Student: The target is a cyanobacterial 5'-nucleotidase, possibly just one domain of it: MTVIAFDLDGTLSDPAVGITASINYALENLGAAQQTPESLTQYIGPPLDEIFSTLLKTENTAIIEQAISSYRERYFSIGYTENILYTGVRGVLSNLVQNGDRLYIATSKRTDIAKAVVEYLELQSYFVQVLGCGRKRQKHELLQEIIGKESAFALVMIGDRSHDMHAGRSVSATCIGVLWGYGSAAELKHSGAEILLQHPQEILGYLT

The starting design is a 76-residue minibinder: MDPDYQRTVDAGYSLTEIERELEAELARLEAAYAATGHKSGKLHLQILMVRDVLRALREFMEEYVRQGGDPNASRR

The predicted pose of the binder on its target:
Amino acid sequence: MTVIAFDLDGTLSDPAVGITASINYALENLGAAQQTPESLTQYIGPPLDEIFSTLLKTENTAIIEQAISSYRERYFSIGYTENILYTGVRGVLSNLVQNGDRLYIATSKRTDIAKAVVEYLELQSYFVQVLGCGRKRQKHELLQEIIGKESAFALVMIGDRSHDMHAGRSVSATCIGVLWGYGSAAELKHSGAEILLQHPQEILGYLT
Amino acid sequence: MDPDYQRTVDAGYSLTEIERELEAELARLEAAYAATGHKSGKLHLQILMVRDVLRALREFMEEYVRQGGDPNASRR
């Protein structure tokens, strides 16, 4: 029995259409230039305030909060459904559960939206719990909560970006980086990935 | 993680006893992994997990000693 935490965006599902369209919705409402979806993929993962500070070239909190509010308007209405499960992920989750493993989601998304995505993708039955960041929590705190709930001294963290690896390392979790999402091999290695995988099915070769 | 290590932690052994049991398990896993020609993904991950747990335990023990704790004391 292994306790496993997964990131959501770029790990279980591809959120690119929903995220990039909601960024452009916010930019339009602020009168800023539209960006190509391809140029926006680097912003799949980082916190919204960093995204808009960079795109709007500002540290003005009122402008950044306006952009975030506009982004969330579209994301909460439709963007969360513009999300595609990666090929092979459902089969991996099913096999891990059947093996007796305990699966969690630990995501930077707000918990209510992460649950809406999980419900939309029909994944809720695989997971013990979906944990998201609120305004007051960091991703490593979600992993600490999982360790506490399971009374586990060992955790596997699976994610596609450096912040997933940093969170896992900070709680001494074993970190698996996945290359089918939005982080590069270099990013994942530098931030503490101990194993890099090319395809979701490879997870089973390590855990079963 | 090997269920026997979970039972060792639950039994209230001293921190140094837990460390020694984890070191022995790591040695067994490393030998088994080498015997496969370093080709078993499952053994590879198990080794990494034990190493991460040992690192965490040692960091905890260093702070525990710094605060006046005895890592050889039984926790039973």

How does it sit on the target?

Tutor: All the structures and binding outcomes here are predictions, with no measurements behind them. The binder's third helix makes most of the contact. Its Leu45 rests against target Ile195, Tyr206 and Leu207, with binder His44, Leu48, Met49 and Val53 extending the patch. Binder Asp52 hydrogen-bonds to target Thr174, and binder Lys42 pairs backbone to backbone with target Gly205. Near the binder's N-terminus, Met1, Tyr5 and Val9 gather around target Phe153.

Student: The first step changes methionine 1 to alanine and leucine 48 to isoleucine. The originals touch target Phe153 and Ile195, respectively. What happens?

Tutor: The pair is strongly disfavored by the calculation. Ala1 has no lasting contact, Ile48 lies against target Glu194 and Ile195, and binder Val53 loses target Phe153. Thinner packing around that ring could be responsible, as could a beta-branched residue in the helix.

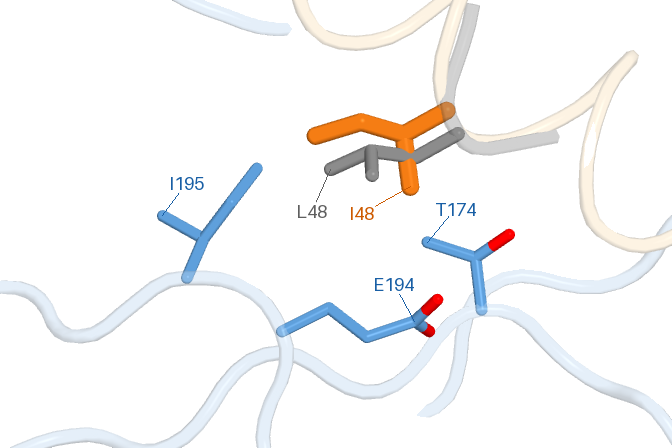
Leucine 48 to isoleucine near target Glu194 and Ile195, with the old side chain gray, the new one orange and target residues blue. Here and below, any dashes link polar atoms that lie close in one sampled model; the text follows the consensus of the predictions, so the two can differ.

Student: What about leucine 48 to tryptophan alone, at that same contact with target Ile195?

Tutor: That gives a much poorer predicted binder. Trp48 reaches target Glu194 as well as Ile195, while binder Val9 loses target Phe153. The bulky ring may shift the binder enough to loosen packing elsewhere.

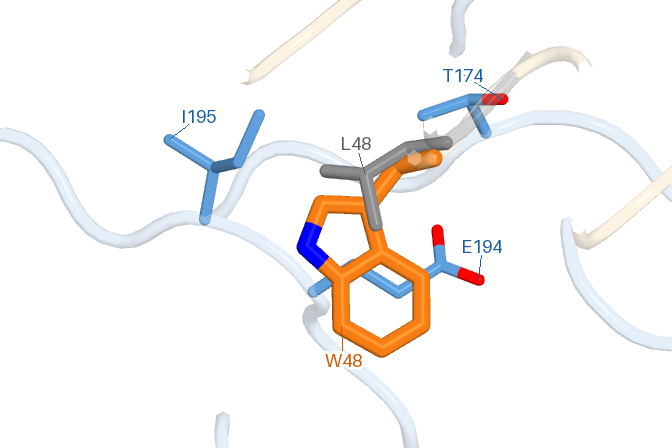
Leucine 48 to tryptophan, beside target Thr174, Glu194 and Ile195.

Student: Next come histidine 44 to asparagine and arginine 55 to lysine. The histidine leans on target Tyr206, and the arginine grazes target Ser172.

Tutor: Predicted binding is essentially unchanged, so the starting design remains the template, the best design so far, on which each step builds. Asn44 only brushes Tyr206 and Lys55 has no steady partner, suggesting that neither original contact contributes much.

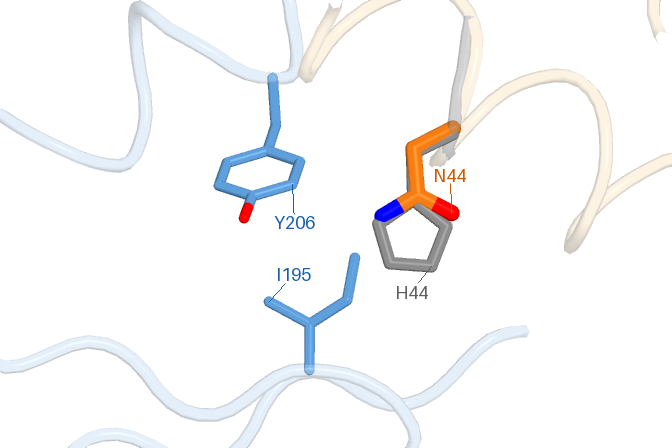
Histidine 44 to asparagine, near target Ile195 and Tyr206.

Student: And methionine 1 to tryptophan with leucine 48 to alanine, where the template meets target Phe153 and Ile195?

Tutor: Together they are predicted to destabilize the complex greatly, and the binder cannot be placed reliably. Alanine is probably too short to cover Ile195, though the tryptophan may also interfere.

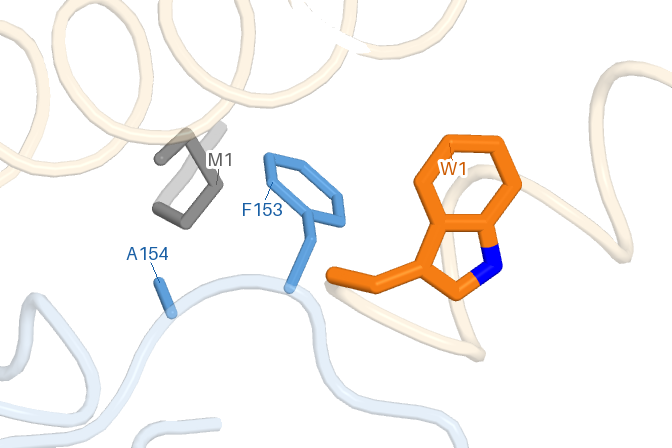
Methionine 1 to tryptophan, overlaid on the template's pose by target Phe153 and Ala154.

Student: How about histidine 44 to valine with aspartate 52 to lysine? The histidine touches target Tyr206, while the aspartate bonds to target Thr174, close to the likewise negative Glu194.

Tutor: The calculation strongly disfavors this variant and gives no trustworthy arrangement. A positive charge might seem to suit Glu194, but lysine is long and cannot accept a hydrogen bond as aspartate can. The valine's share is unknown.

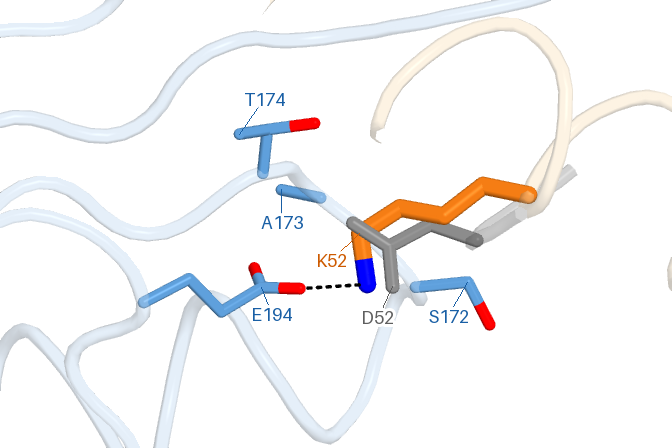
Aspartate 52 to lysine, near target Thr174 and Glu194.

Student: Now leucine 45 to isoleucine and alanine 56 to isoleucine. The leucine nestles among target Ile195, Tyr206 and Leu207, and the alanine skims target Ser172.

Tutor: This is a far poorer predicted binder, with no dependable placement. Isoleucine is as hydrophobic as leucine but branches nearer the backbone, so shape may matter at position 45, unless the added bulk at 56 is responsible.

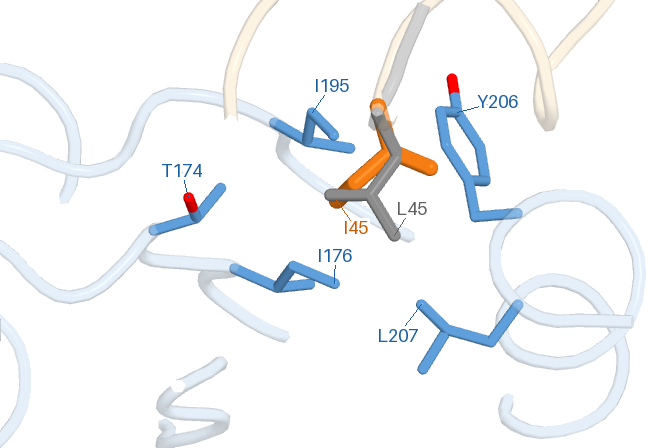
Leucine 45 to isoleucine, among target Ile195, Tyr206 and Leu207.

Student: What does histidine 44 to glutamate do by itself, at the contact with target Tyr206?

Tutor: It is favored by the calculation, and Glu44 enters the template. The glutamate only grazes Tyr206, so contacts don't explain the gain. One possibility is that a negative charge early in the helix helps it stay folded.

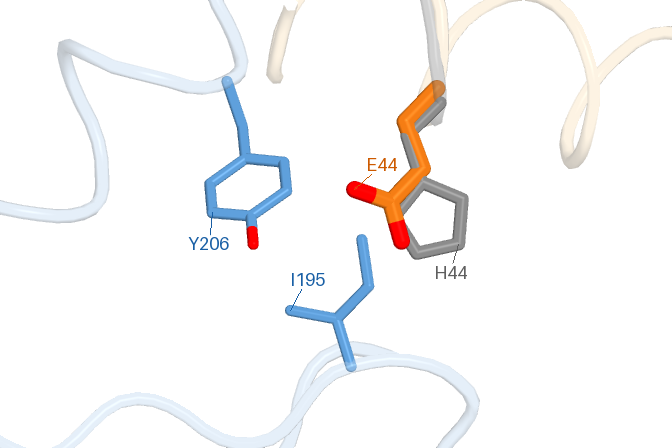
Histidine 44 to glutamate, beside target Ile195 and Tyr206.

Student: On that template, take arginine 7 to serine and leucine 45 to tyrosine. The arginine brushes target Ser151, and the leucine occupies the patch around target Leu207.

Tutor: A large destabilization is predicted, and the binder's position becomes uncertain. I suspect the tyrosine, whose ring and hydroxyl may not fit that hydrophobic spot, but this step doesn't isolate it.

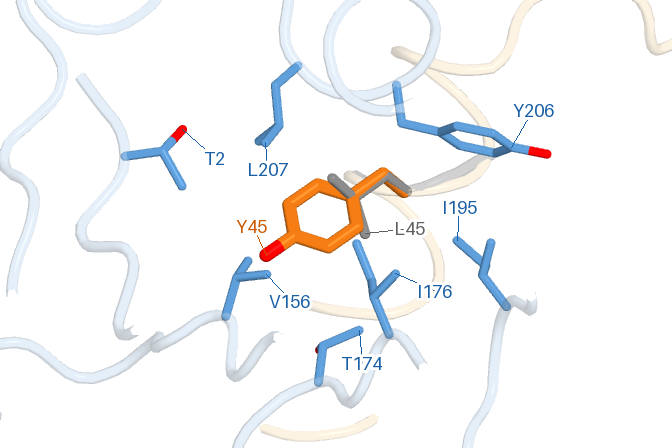
Leucine 45 to tyrosine, overlaid on the template's pose among target Ile195, Tyr206 and Leu207.

Student: And arginine 7 to lysine, again by target Ser151, with methionine 49 to glutamate? The methionine lies against target Val156 and Thr174.

Tutor: The result is a much poorer predicted binder that docks differently. Lys7 meets target Gly205 and hydrogen-bonds to Tyr206, while Glu49 bonds to target Thr87. Burying a charge against Val156 would be costly, which may explain the move.

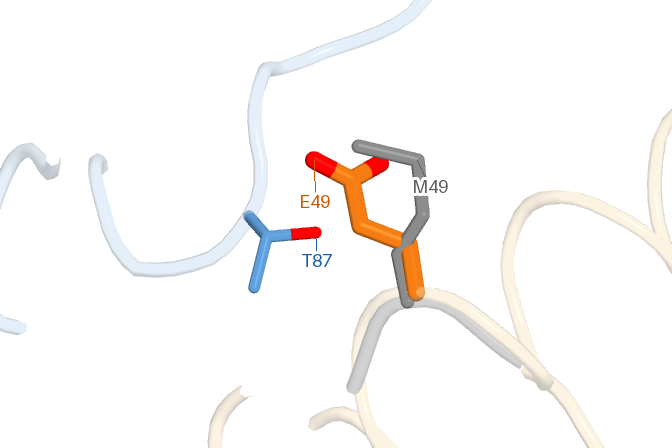
Methionine 49 to glutamate near target Thr87, with the old binder laid onto the new pose.

Student: Next are aspartate 52 to valine and alanine 56 to leucine. What do those positions touch in the current template?

Tutor: Asp52 forms a salt bridge with target Arg169 and still bonds to Thr174 near Glu194, while Ala56 skims target Ser172. The mutations are heavily disfavored by the calculation. Both new side chains rest on Ser172, binder Met49 slides from target Thr174 to Ala154, and binder Val53 loses Ala154. Binder Leu45 and Leu48 gain Thr174, but that apparently cannot make up for the lost polar bonds.

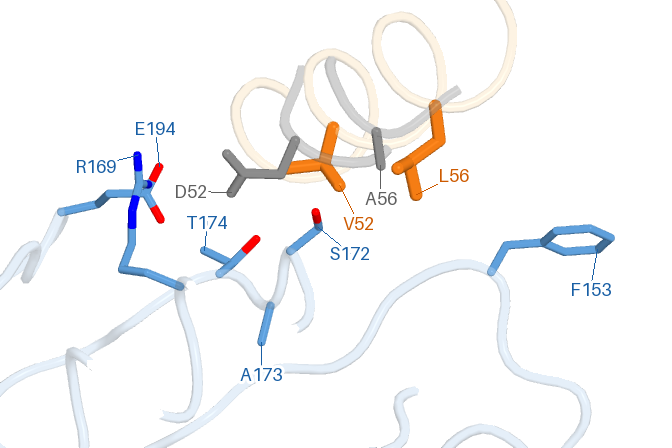
Aspartate 52 to valine and alanine 56 to leucine, near target Arg169, Ser172 and Thr174.

Student: What of leucine 45 to phenylalanine with leucine 48 to tyrosine? Both leucines press against target Ile195.

Tutor: They are predicted to destabilize the complex severely, leaving no credible pose. Two rigid rings may be too bulky to let the helix lie against the target's strands.

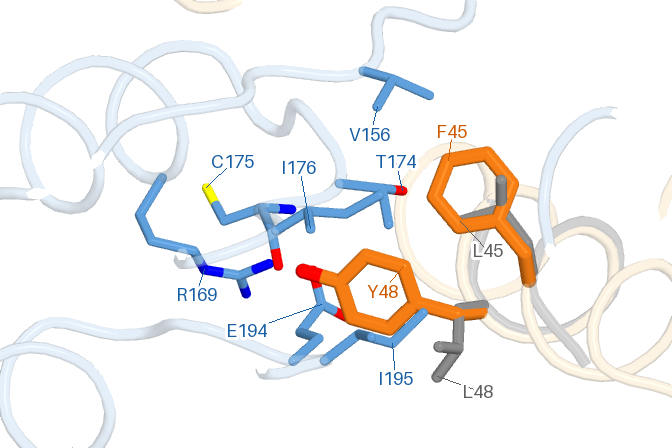
Leucine 45 to phenylalanine and leucine 48 to tyrosine, overlaid on the template's pose by target Thr174 and Ile195.

Student: Then aspartate 4 to arginine and threonine 16 to aspartate. The old aspartate touches target Ser151, and the threonine has no regular partner on the target.

Tutor: This makes a better predicted binder, and both mutations join the template. Arg4 lies along target Ile147 and Phe153 and hydrogen-bonds to the backbone of target Phe153 and Val171. Arginine suits such a site, with a long stem for packing and a tip that donates to carbonyls. Asp16 makes no steady contact, so Arg4 is the likelier cause, though neither is tested alone.

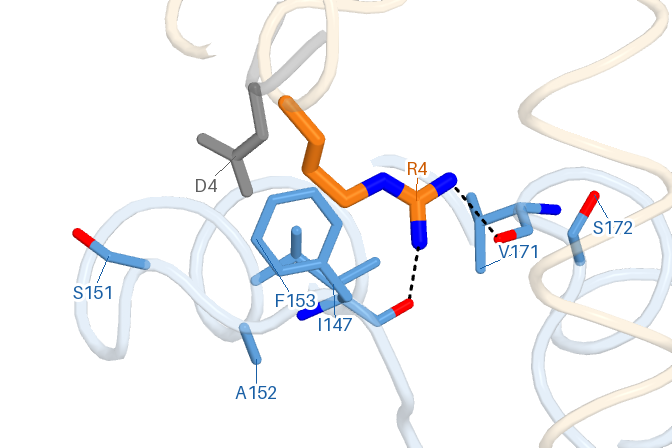
Aspartate 4 to arginine, beside target Ile147, Phe153 and Val171.

Student: How about aspartate 52 to asparagine with alanine 56 to leucine? The aspartate sits among target Arg169, Thr174 and Glu194, and the alanine just reaches target Ser172.

Tutor: The pair is predicted to stabilize the complex and is carried forward. Asn52 hydrogen-bonds to Arg169, Thr174 and Glu194, Leu56 settles against Ser172, and binder Leu45 and Leu48 gain Thr174. A neutral amide both donates and accepts, plausibly turning repulsion from Glu194 into a bond. Leu56 also appears in the disfavored valine variant, which points toward position 52 without showing what the leucine adds.

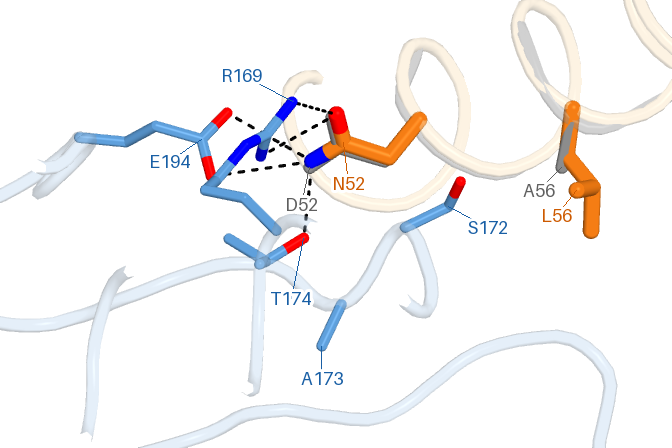
Aspartate 52 to asparagine and alanine 56 to leucine, near target Arg169, Ser172, Thr174 and Glu194.

Student: Now leucine 45 to histidine and leucine 48 to alanine. Both leucines contact target Thr174 and Ile195 in this template.

Tutor: The calculation disfavors that by a wide margin and cannot settle where the binder sits. A polar ring and a lone methyl group probably strip away much of the central hydrophobic packing.

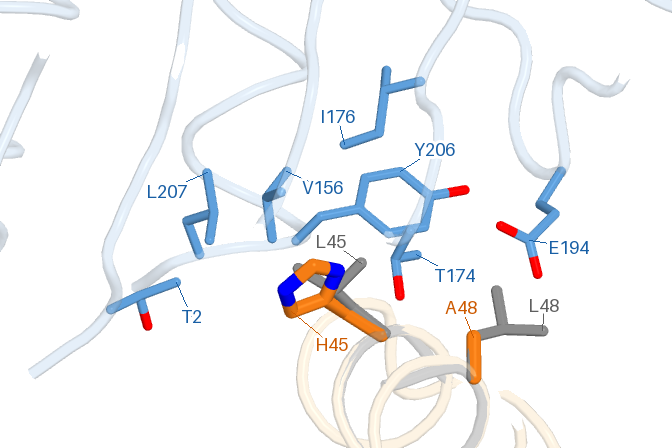
Leucine 45 to histidine and leucine 48 to alanine, overlaid on the template's pose by target Thr174, Tyr206 and Leu207.

Student: And leucine 45 to tryptophan, in that same patch, with asparagine 52 to glutamine, at the bonds to target Arg169, Thr174 and Glu194?

Tutor: It is a far poorer predicted binder, too uncertain in position for its contacts to be read. Both side chains grow, so crowding at either site is plausible.

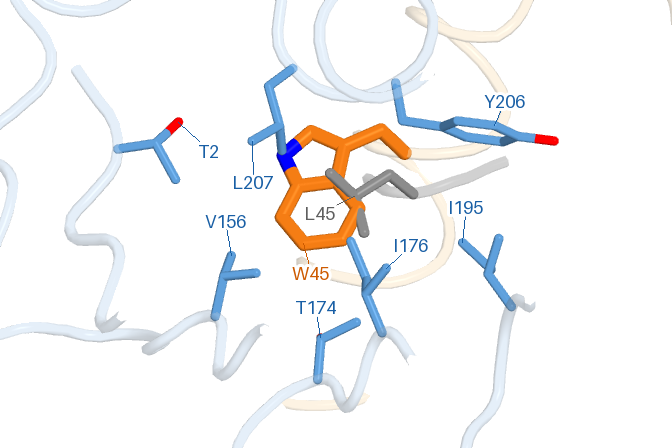
Leucine 45 to tryptophan, among target Ile195, Tyr206 and Leu207.

Student: Suppose asparagine 52 to glutamine, at that polar site, comes instead with tyrosine 5 to leucine. The tyrosine rests on target Phe153.

Tutor: The predicted complex is greatly destabilized. Leu5 keeps the Phe153 contact, but Gln52 bonds to target Ser172 in place of asparagine's partners. Binder Arg4 trades its backbone bonds for target Ala152, and binder Val53 loses target Ala154. Glutamine's extra methylene may put the amide out of register, although Leu5 could contribute.

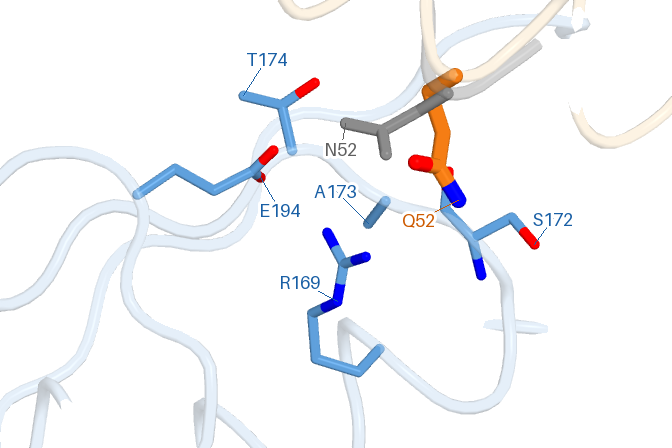
Asparagine 52 to glutamine, near target Arg169, Ser172, Thr174 and Glu194.

Student: What about asparagine 52 to methionine alone, replacing the side chain that links target Arg169, Thr174 and Glu194?

Tutor: That mutation is strongly disfavored by the calculation. Met52 merely leans on target Ser172. With nothing else mutated, this is the clearest sign that the position needs its hydrogen bonds.

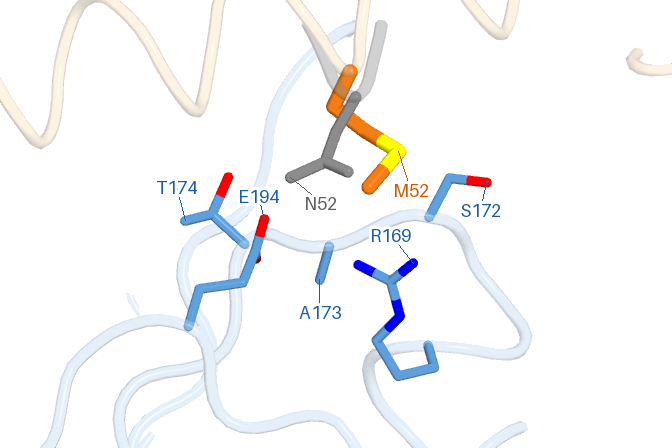
Asparagine 52 to methionine, near target Arg169, Ser172, Thr174 and Glu194.

Student: Which design comes out best overall?

Tutor: The template carrying Arg4, Asp16, Glu44, Asn52 and Leu56 has a confidently modelled interface and is a far better predicted binder than the start: MDPRYQRTVDAGYSLDEIERELEAELARLEAAYAATGHKSGKLELQILMVRNVLRLLREFMEEYVRQGGDPNASRR

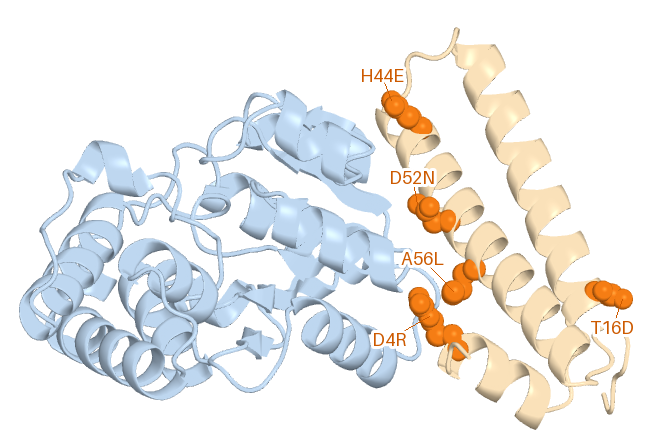
The final complex, with the target pale blue, the binder pale orange and side chains that differ from the start as orange spheres.

Student: So what does this target want from a binder?

Tutor: The predictions favor a helix with medium-sized hydrophobic side chains at its center: Leu45 and Leu48 over target Thr174 and Ile195, and Met49 against target Val156. Beside them, they favor a short, neutral amide, Asn52, linking target Arg169, Thr174 and Glu194. Binder Arg4, Tyr5 and Val53 surround target Phe153, with the arginine also reaching the target's backbone. At the edges, binder Lys42 keeps its backbone bond to target Gly205, Leu56 covers target Ser172, and glutamate is preferred at binder position 44 despite little contact.

The calculations argue against aromatic rings at binder positions 45 and 48, a negative charge at 49, and longer or hydrophobic side chains at 52. Much of that evidence comes from paired mutations, but even variants with isoleucine at 45 or 48 are much poorer predicted binders, so both leucines are best kept.